# Shaping an antibody against a nucleoside 2-deoxyribosyltransferase

The starting design is an antibody Fv that sits across a helix and its flanking loops on nucleoside 2-deoxyribosyltransferase from Candidatus Saccharibacteria.

Target: MQANYSNQPLHHPTPGQPAIFLAGPTPRFDVASQQLISASWRPEAVRIFAALGYEGIVYAPENHDASPQRELDLLKQARWEWEALDAATVVLFWVPRVIDRSLPTLGMPAFTTNVEFGFHIGKNPAKVIYGHPESAPKTRYLDALYTEHTGRQPGKTLEETITQAIACARALQAQDN

Starting design: VH: QVQLVQSGAEVKKPGSSVKVSCKASGGNFRNDAISWVRQAPGQGLEWMGWIFVRTGNTNYAQKFQGRVIITADESSNTAYMELNSLKSEDTAVYYCAKYDFWRRLLDDNEDLSDIEIWGQGTMVTVSS VL: DIVLTQTPLSLPVSLGDQASISCRSSQSLQDGDGVNYLHWYLQKPGQSPKLLIYKASNRISGVPDRFSGSGSGTDFTLKISRVEAEDLGVYFCSQDSISYPITFGAGTKLELK

Computed backbone of the complex, before any changes:
């Protein structure tokens, strides 16, 4: 298993090597203090991929060390993500949304993730794997789009969603042969 | 307004297949999700799977995976359920049901009288 | 799969009695917005099931107000305030939580003493 972060050069898959892109909310930091407001779910995802024996690439659009992104190079970051998405066999959406008015920025609202999900489910639903914890609010529209356009049910844990993504990647590569 | 009319009762031998039809009238068939549910004599209800007519995507209960095929024909407003390799334990009434997937999820509850409509049922008897 | 356990399995009543039927789920049916994906059906002899209560507490149009649903999470109740002859039959609970296959309770037969 090979984790590739957006602050590193993009690793291109070799023929037959699967690649899974981890879509979803990114960690949030307080601008003034640089303190963490909401942690990334992707470190746990990487551990689960390793524990399941996955032998492909995992694309993580965040810094390897979980540090805040300070560089305002929107084109460089967007280009890395575009190339990673083009190379990916599967785009995995994990939506651990939290909407809590007592937290800075509502906690983990994942508003941009909704737009990205809608784009990918409309463009290439076969490559989309999606899940969220049962406690996540405001997921019903995503659930409906996913189920109707893929026939799949949303994953209810991160491990289940990753298991589905690995299976999906293998199935899609078998079709190409 | 919406009605689902199923094909008639069938008697089948073990090892054969059955294909039950479910014809919709009223509404817009392309927008429907069609669910199939069976009920053995004197027993409860068992969901078999569904089809989303617009996309053709299906989802089957694990128990029936590999034996059931659910299809839809938009030109005739008809959904079908085919069950293969029949056994005596497959003797049951088979129901189709219109499942208004989007209205159930998006909390549009102004008129719920047609949110779920069932066919009359089709008795399938499997006997040697 | 989500298991729904109904109690009682048989409920003998006299007309005019109050009836109460319980459905317990093996896991929560409530989503992150507080919506409970638990539904109630009545099946009369020789008929297909008919949906009565939708999302725990919402009566379908045409269902009399003597029917009420309540509960959340794992514990749900259907009540009939004054049983009439047309209410006799088998009551099922059902769940359609999006991440699970649809399942049904075993049923409760409401019958005259």
């Amino acid at each position: 298993m090979q984790a590739n972060y957006s602050n590193q050069p993009l690793h291109h898959p070799t023929p037959g090597q699967p690649a899974i892109f981890l879509a979803g909310p990114t960690p949030r930091f307080d601008v003034a203090s640089q303190q963490l407001i909401s942690a990334s779910w992707r470190p746990e995802a990487v551990r689960i991929f390793a524990a399941l024996g996955y032998e492909g690439i995992v694309y993580a659009p965040e810094n390897h060390d979980a540090s805040p992104q300070r560089e305002l190079d929107l084109l460089k970051q967007a280009r890395w993500e575009w190339e990673a998405l083009d190379a990916a066999t599967v785009v995995l959406f994990w939506v651990p949304r939290v909407i809590d008015r007592s937290l800075p920025t509502l906690g983990m609202p994942a508003f941009t993730t909704n737009v990205e999900f809608g784009f990918h489910i409309g463009k290439n639903p076969a490559k989309v794997i999606y899940g969220h914890p049962e406690s996540a609010p405001k997921t019903r529209y995503l659930d409906a789009l996913y189920t109707e356009h893929t026939g799949r049910q949303p994953g209810k844990t991160l491990e289940e969603t990753i298991t589905q993504a690995i299976a999906c990647a293998r199935a899609l590569q078998a079709q190409d042969n | 307004q919406v009605q689902l009319v199923q094909s008639g009762a069938e008697v089948k031998k073990p090892g054969s297949s059955v294909k039950v039809s479910c014809k919709a009238s009223g509404g817009n068939f392309r927008n429907d999700a069609i669910s199939w549910v069976r009920q053995a004599p004197g027993q409860g209800l068992e969901w078999m799977g569904w089809i989303f007519v617009r996309t053709g995507n299906t989802n089957y209960a694990q128990k029936f995976q590999g034996r059931v095929i659910i299809t839809a024909d938009e030109s005739s407003n008809t959904a079908y359920m085919e069950l293969n390799s029949l056994k005596s334990e497959d003797t049951a009434v088979y129901y189709c049901a219109k499942y208004d997937f989007w209205r159930r999820l998006l909390d549009d509850n102004e008129d719920l009288s047609d949110i779920e409509i069932w066919g009359q049922g089709t008795m399938v008897t499997v006997s040697s | 799969d989500i298991v729904l356990t109904q109690t009682p399995l048989s409920l003998p009543v006299s007309l005019g009695d109050q009836a109460s039927i319980s459905c317990r789920s093996s896991q929560s049916l409530q989503d992150g917005d507080g919506v409970n994906y638990l539904h109630w059906y009545l099946q009369k002899p020789g008929q297909s099931p008919k949906l009565l209560i939708y999302k725990a507490s919402n009566r379908i149009s045409g269902v009399p107000d003597r029917f009420s649903g309540s509960g959340s999470g794992t514990d749900f109740t259907l009540k009939i305030s004054r049983v009439e002859a047309e209410d006799l039959g088998v009551y099922f609970c059902s769940q359609d939580s999006i991440s699970y296959p649809i399942t049904f309770g075993a049923g409760t037969k409401l019958e005259l003493k």

Residues are numbered sequentially along each chain. The heavy-chain CDR-H2 and CDR-H3 loops lie along the target's helix, gathering around Ala144, Thr147 and Glu148. The light chain reaches Arg140 at the helix's near end and the loops carrying Glu134, Lys138, Gln153 and Lys156.

All structures and outcomes here are inferred from computer predictions, with nothing measured. Each variant is compared with the parent, the best design up to that point.

## Serine in place of heavy-chain Phe101

Q: Phe101 rests against the target's Ala144 and Thr147. Does the serine variant enhance predicted binding?

A: No, it reduces predicted binding, and the parent stays. The variant cannot be placed reliably, so its contacts are unknown. A small, polar serine probably leaves bare the helix surface that the ring covers.

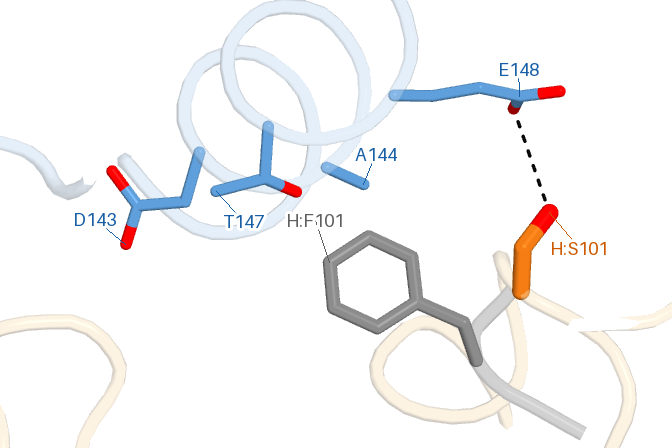
Serine in place of heavy-chain Phe101 near Ala144 and Thr147, with the old side chain gray, the new one orange and target residues blue. These views use one predicted model apiece and draw its polar contacts as dashes; only those that persist from model to model count as bonds in the text.

## Serine in place of heavy-chain Phe52

Q: Phe52 lies against the target's Thr147 and Glu148. Would swapping the parent for the serine variant improve our hit?

A: No, it is a predicted setback, and Phe52 remains. No trustworthy arrangement emerges. The likely cost is the broad nonpolar face that phenylalanine presents to the carbon atoms of those side chains.

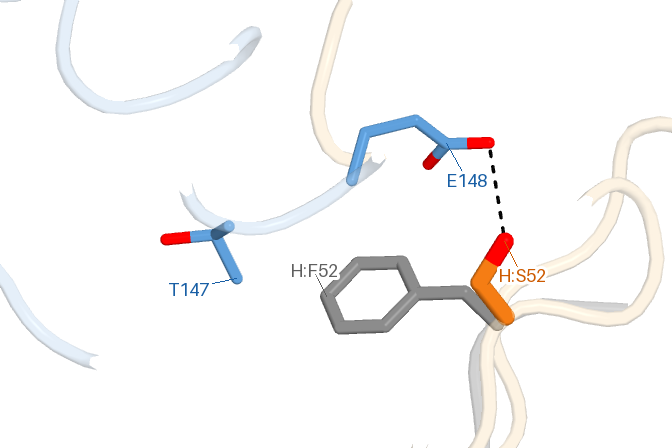
Serine in place of heavy-chain Phe52, beside target Thr147 and Glu148.

## Lysine in place of heavy-chain Arg54, tryptophan in place of light-chain Asp33

Q: Arg54 forms a salt bridge with the target's Glu148. Asp33 pairs with target Lys138 and Arg140, hydrogen-bonds to the Lys138 backbone and touches Pro137. How do these replacements affect the thermodynamic favourability of binding?

A: It is predicted to go down, and both are dropped. The binding geometry is uncertain. Lysine keeps its predecessor's charge, whereas tryptophan removes an acid from a basic patch, but neither can be blamed alone.

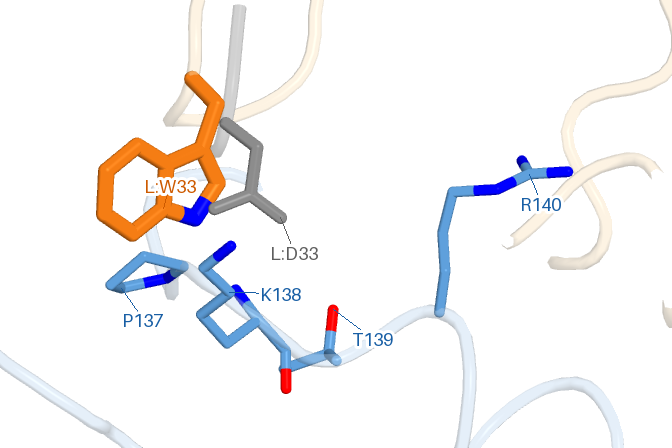
Tryptophan in place of light-chain Asp33, by target Pro137, Lys138 and Arg140.

## Proline in place of light-chain Tyr100

Q: Tyr100 hydrogen-bonds to the target's Glu134, uses its backbone to bond with Gln153, and leans on Lys156. Does the proline variant enhance binding?

A: No, modelled binding is reduced, so tyrosine stays. The prediction settles on no dependable complex. Proline lacks both the hydroxyl and a backbone NH, and it may also bend CDR-L3 unfavourably.

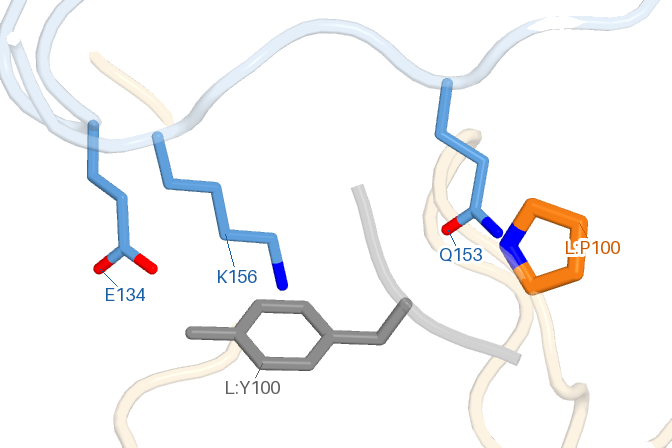
Proline in place of light-chain Tyr100, with target Glu134, Gln153 and Lys156.

## Leucine in place of light-chain Ser99

Q: Ser99 hydrogen-bonds to the backbone of the target's Pro154 and touches Lys156. Would exchanging the parent for the leucine variant improve our hit?

A: Yes, it is a predicted improvement and becomes the parent. Leu99 lies against different target residues, Arg140 and Asp143. Light-chain Tyr37 and heavy-chain Leu105 now nestle against Arg140 too, and the light-chain Asp96 backbone bonds to it. In the heavy chain, Leu105 loses its backbone bond to Arg140, Asn57 leaves Thr150 and Phe101 leaves Thr147. The interface appears to resettle around Arg140, whose long carbon stem suits a nonpolar neighbour.

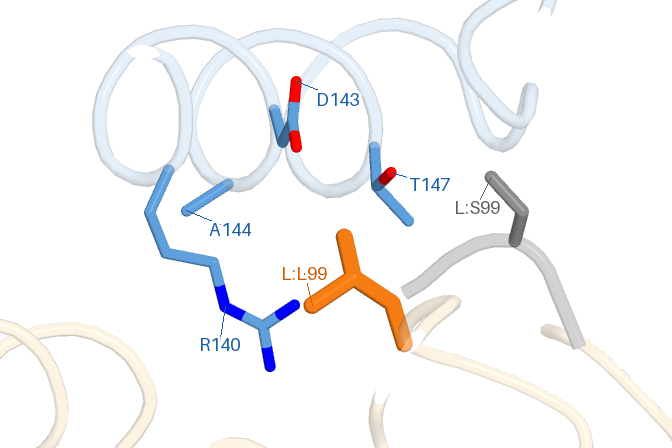
Leucine in place of light-chain Ser99 near target Arg140 and Asp143, with the old binder laid onto the new pose.

## Tyrosine in place of heavy-chain Phe52, leucine in place of light-chain Tyr37

Q: Phe52 covers the target's Thr147 and Glu148, and Tyr37 now meets Arg140. What happens to the thermodynamic favourability of binding?

A: The computed favourability falls sharply, and the parent is kept. With the variant's position in doubt, the cause is open. The added hydroxyl may crowd the helix, leucine may cover Arg140 less well than a ring, or both.

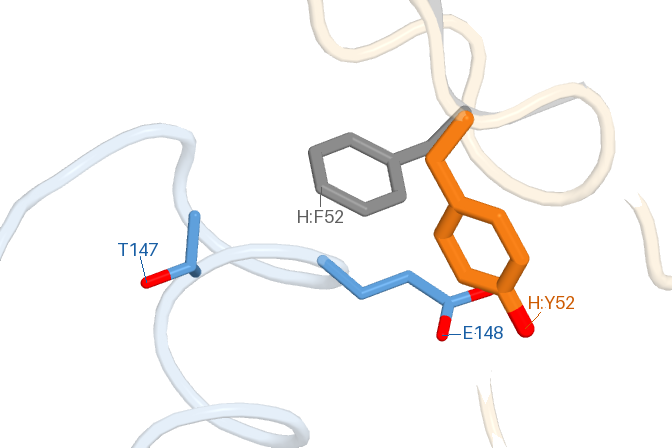
Tyrosine in place of heavy-chain Phe52 by target Thr147 and Glu148, with the variant laid onto the earlier design's pose.

## Glutamate in place of light-chain Tyr37

Q: Tyr37 lies against the target's positively charged Arg140. Does the glutamate variant enhance binding?

A: No, predicted binding is greatly reduced, and Tyr37 stays. The model offers no credible placement. An opposite charge does not guarantee a salt bridge, and this position seems to benefit more from an aromatic surface beside the arginine.

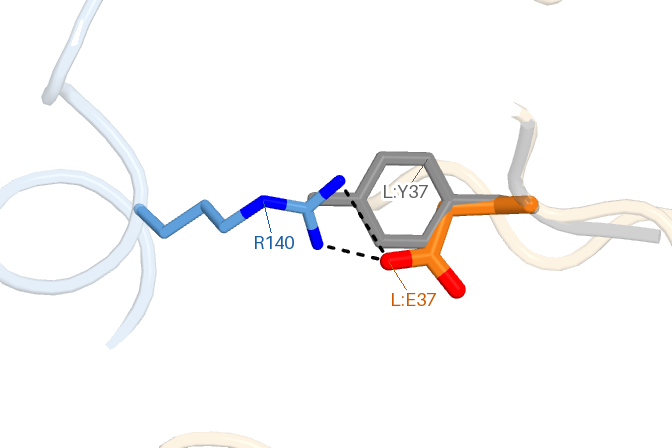
Glutamate in place of light-chain Tyr37, next to target Arg140.

## Proline in place of heavy-chain Arg54

Q: In the current parent, Arg54 only grazes the target's Glu148. Would switching to the proline variant improve our hit?

A: No, it is a large predicted setback, so arginine is retained. The complex is too uncertain to inspect, and so faint a contact hardly explains the loss. Proline may distort CDR-H2, whose other residues hold the helix's far end.

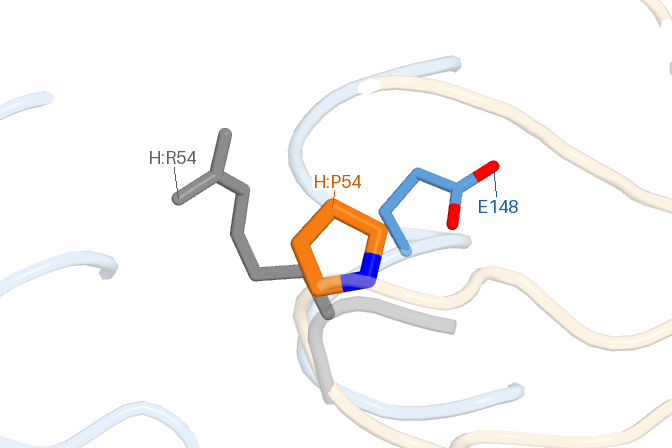
Proline in place of heavy-chain Arg54, near target Glu148.

## Phenylalanine in place of light-chain Pro101

Q: Pro101 just brushes the target's Gln153. How does phenylalanine affect the thermodynamic favourability of binding?

A: It drops steeply in the prediction, and proline stays. No convincing fit is found, and the old contact explains little. Proline probably holds CDR-L3 in shape, or the larger ring may lack room.

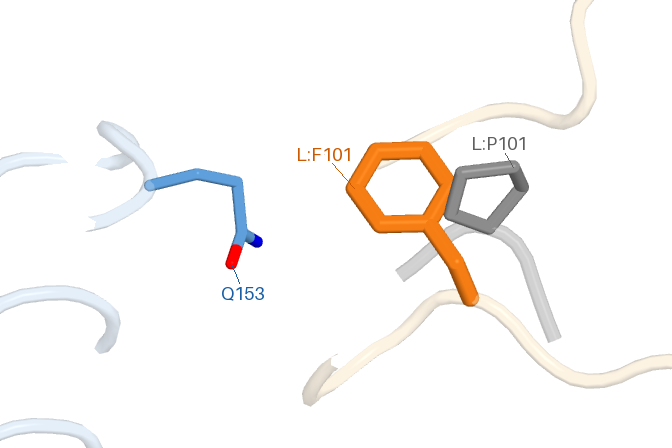
Phenylalanine in place of light-chain Pro101, near target Gln153.

## Lysine in place of light-chain Ser97

Q: Ser97 hydrogen-bonds through its backbone to the target's Arg140. Does the lysine variant enhance binding?

A: Yes, it enhances predicted binding and is the new parent. Lys97 keeps the backbone bond and adds a salt bridge to target Glu134. Its length and charge plausibly let it engage an acid beyond serine's reach.

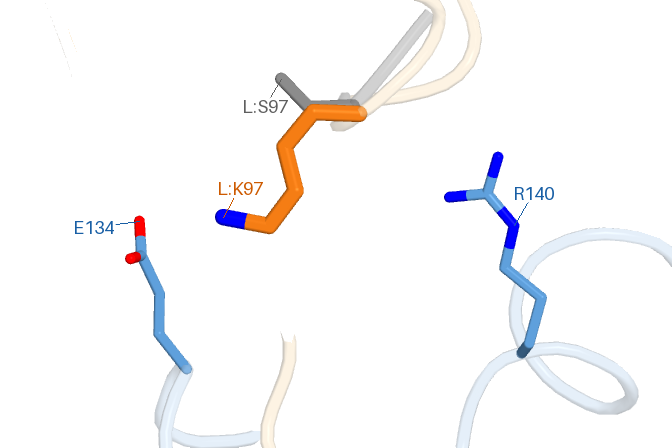
Lysine in place of light-chain Ser97, with target Glu134 and Arg140.

## Leucine in place of heavy-chain Phe52

Q: Phe52 still sits on the target's Thr147 and Glu148. Would trading the parent for the leucine variant improve our hit?

A: No, the model shows a setback, and phenylalanine remains. Leu52 touches the same residues, and heavy-chain Arg54 gains contact with Glu148, so the contacts alone do not account for it. With serine also faring worse, the flat ring seems to matter beyond being nonpolar.

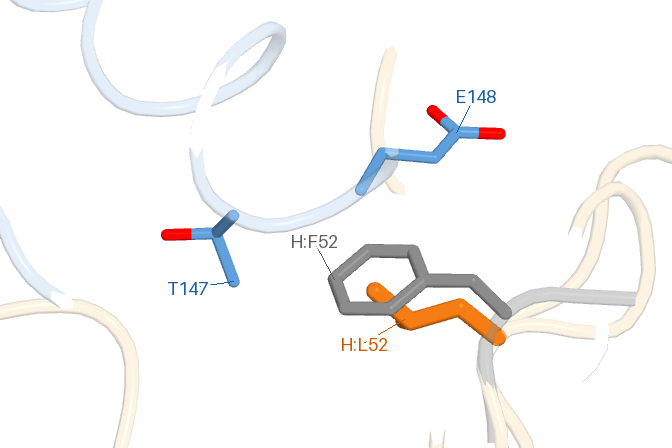
Leucine in place of heavy-chain Phe52, against target Thr147 and Glu148.

## Tryptophan in place of light-chain Tyr37, phenylalanine in place of light-chain Ile98

Q: Tyr37 touches the target's Arg140, while Ile98 now bonds through its backbone to Gln153. How is the thermodynamic favourability of binding affected?

A: It is predicted to go up, and both replacements join the parent. Trp37 stays against Arg140. Phe98 keeps the backbone bond and also meets target Glu134 and Lys156, although light-chain Tyr100 loses a hydrogen bond to the Gly151 backbone. Larger rings may cover these long side chains better, but the credit cannot be divided.

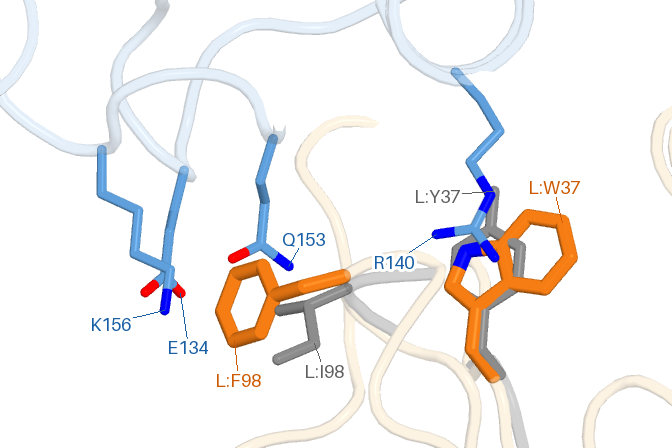
Tryptophan in place of light-chain Tyr37 and phenylalanine in place of light-chain Ile98, among target Glu134, Arg140, Gln153 and Lys156.

## Arginine in place of heavy-chain Trp102

Q: Trp102 spreads over the target's Tyr141, Ala144, Leu145 and Glu148, and hydrogen-bonds to that glutamate. Does the arginine variant enhance binding?

A: Yes, computed binding is enhanced, and this becomes the parent. Arg102 gives up the broad packing and forms a salt bridge with Glu148. Pairing with that charge apparently outweighs the surface lost.

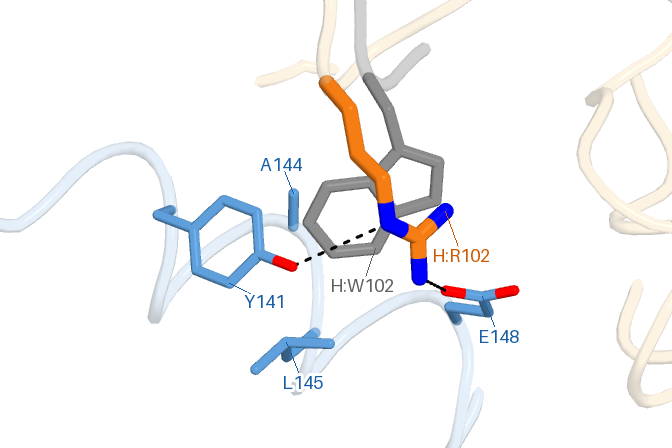
Arginine in place of heavy-chain Trp102, by target Tyr141, Ala144, Leu145 and Glu148.

## Serine in place of heavy-chain Asn57, histidine in place of light-chain Lys97

Q: Asn57 hydrogen-bonds to the target's backbone at Glu148 and His149 and touches Gly151. Lys97 pairs with Glu134 and bonds through its backbone to Arg140. Would adopting this variant improve our hit?

A: No, it is a predicted setback, and neither replacement is kept. Ser57 retains only the Glu148 bond, and His97 only the Arg140 bond. Heavy-chain Asn59 loses its bond to the Gly151 backbone, while light-chain Tyr100 gains one to that of Gln153. Shorter reach and lost charge could each contribute.

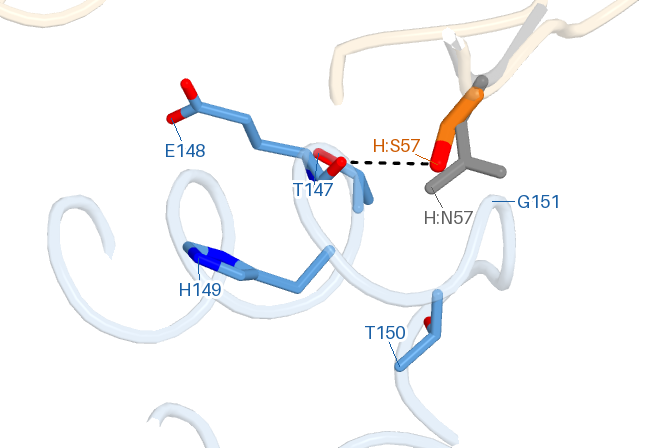
Serine in place of heavy-chain Asn57, near target Glu148, His149 and Gly151.

## What this target wants

The best design carries heavy-chain Arg102 and light-chain Trp37, Lys97, Phe98 and Leu99. It is predicted to bind far better than the start, with a confidently modelled interface.

Final design: VH: QVQLVQSGAEVKKPGSSVKVSCKASGGNFRNDAISWVRQAPGQGLEWMGWIFVRTGNTNYAQKFQGRVIITADESSNTAYMELNSLKSEDTAVYYCAKYDFRRRLLDDNEDLSDIEIWGQGTMVTVSS VL: DIVLTQTPLSLPVSLGDQASISCRSSQSLQDGDGVNWLHWYLQKPGQSPKLLIYKASNRISGVPDRFSGSGSGTDFTLKISRVEAEDLGVYFCSQDKFLYPITFGAGTKLELK

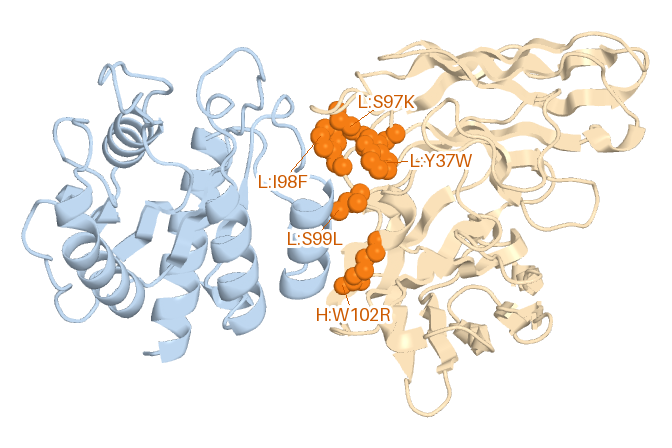
The final complex, with the target pale blue, the binder pale orange and side chains that differ from the start as orange spheres.

In the heavy chain, the predictions favor phenylalanines at 52 and 101 against the helix, and arginines at 54 and 102 paired with target Glu148. Thr55, Asn57 and Asn59 supply polar groups for the target's backbone where the helix ends.

In the light chain, they favor an aromatic ring at 37 and leucine at 99 around target Arg140, and lysine at 97 reaching Glu134. Phe98, gained together with Trp37, and Tyr100 line the loop around Gln153, while Asp33 and Asp96 pair with target Lys138 and Arg140.

The predictions argue against shrinking either heavy-chain phenylalanine, putting glutamate at light-chain 37, or introducing proline at heavy-chain 54 or light-chain 100. They also favor keeping light-chain Pro101, despite how little of the target it touches.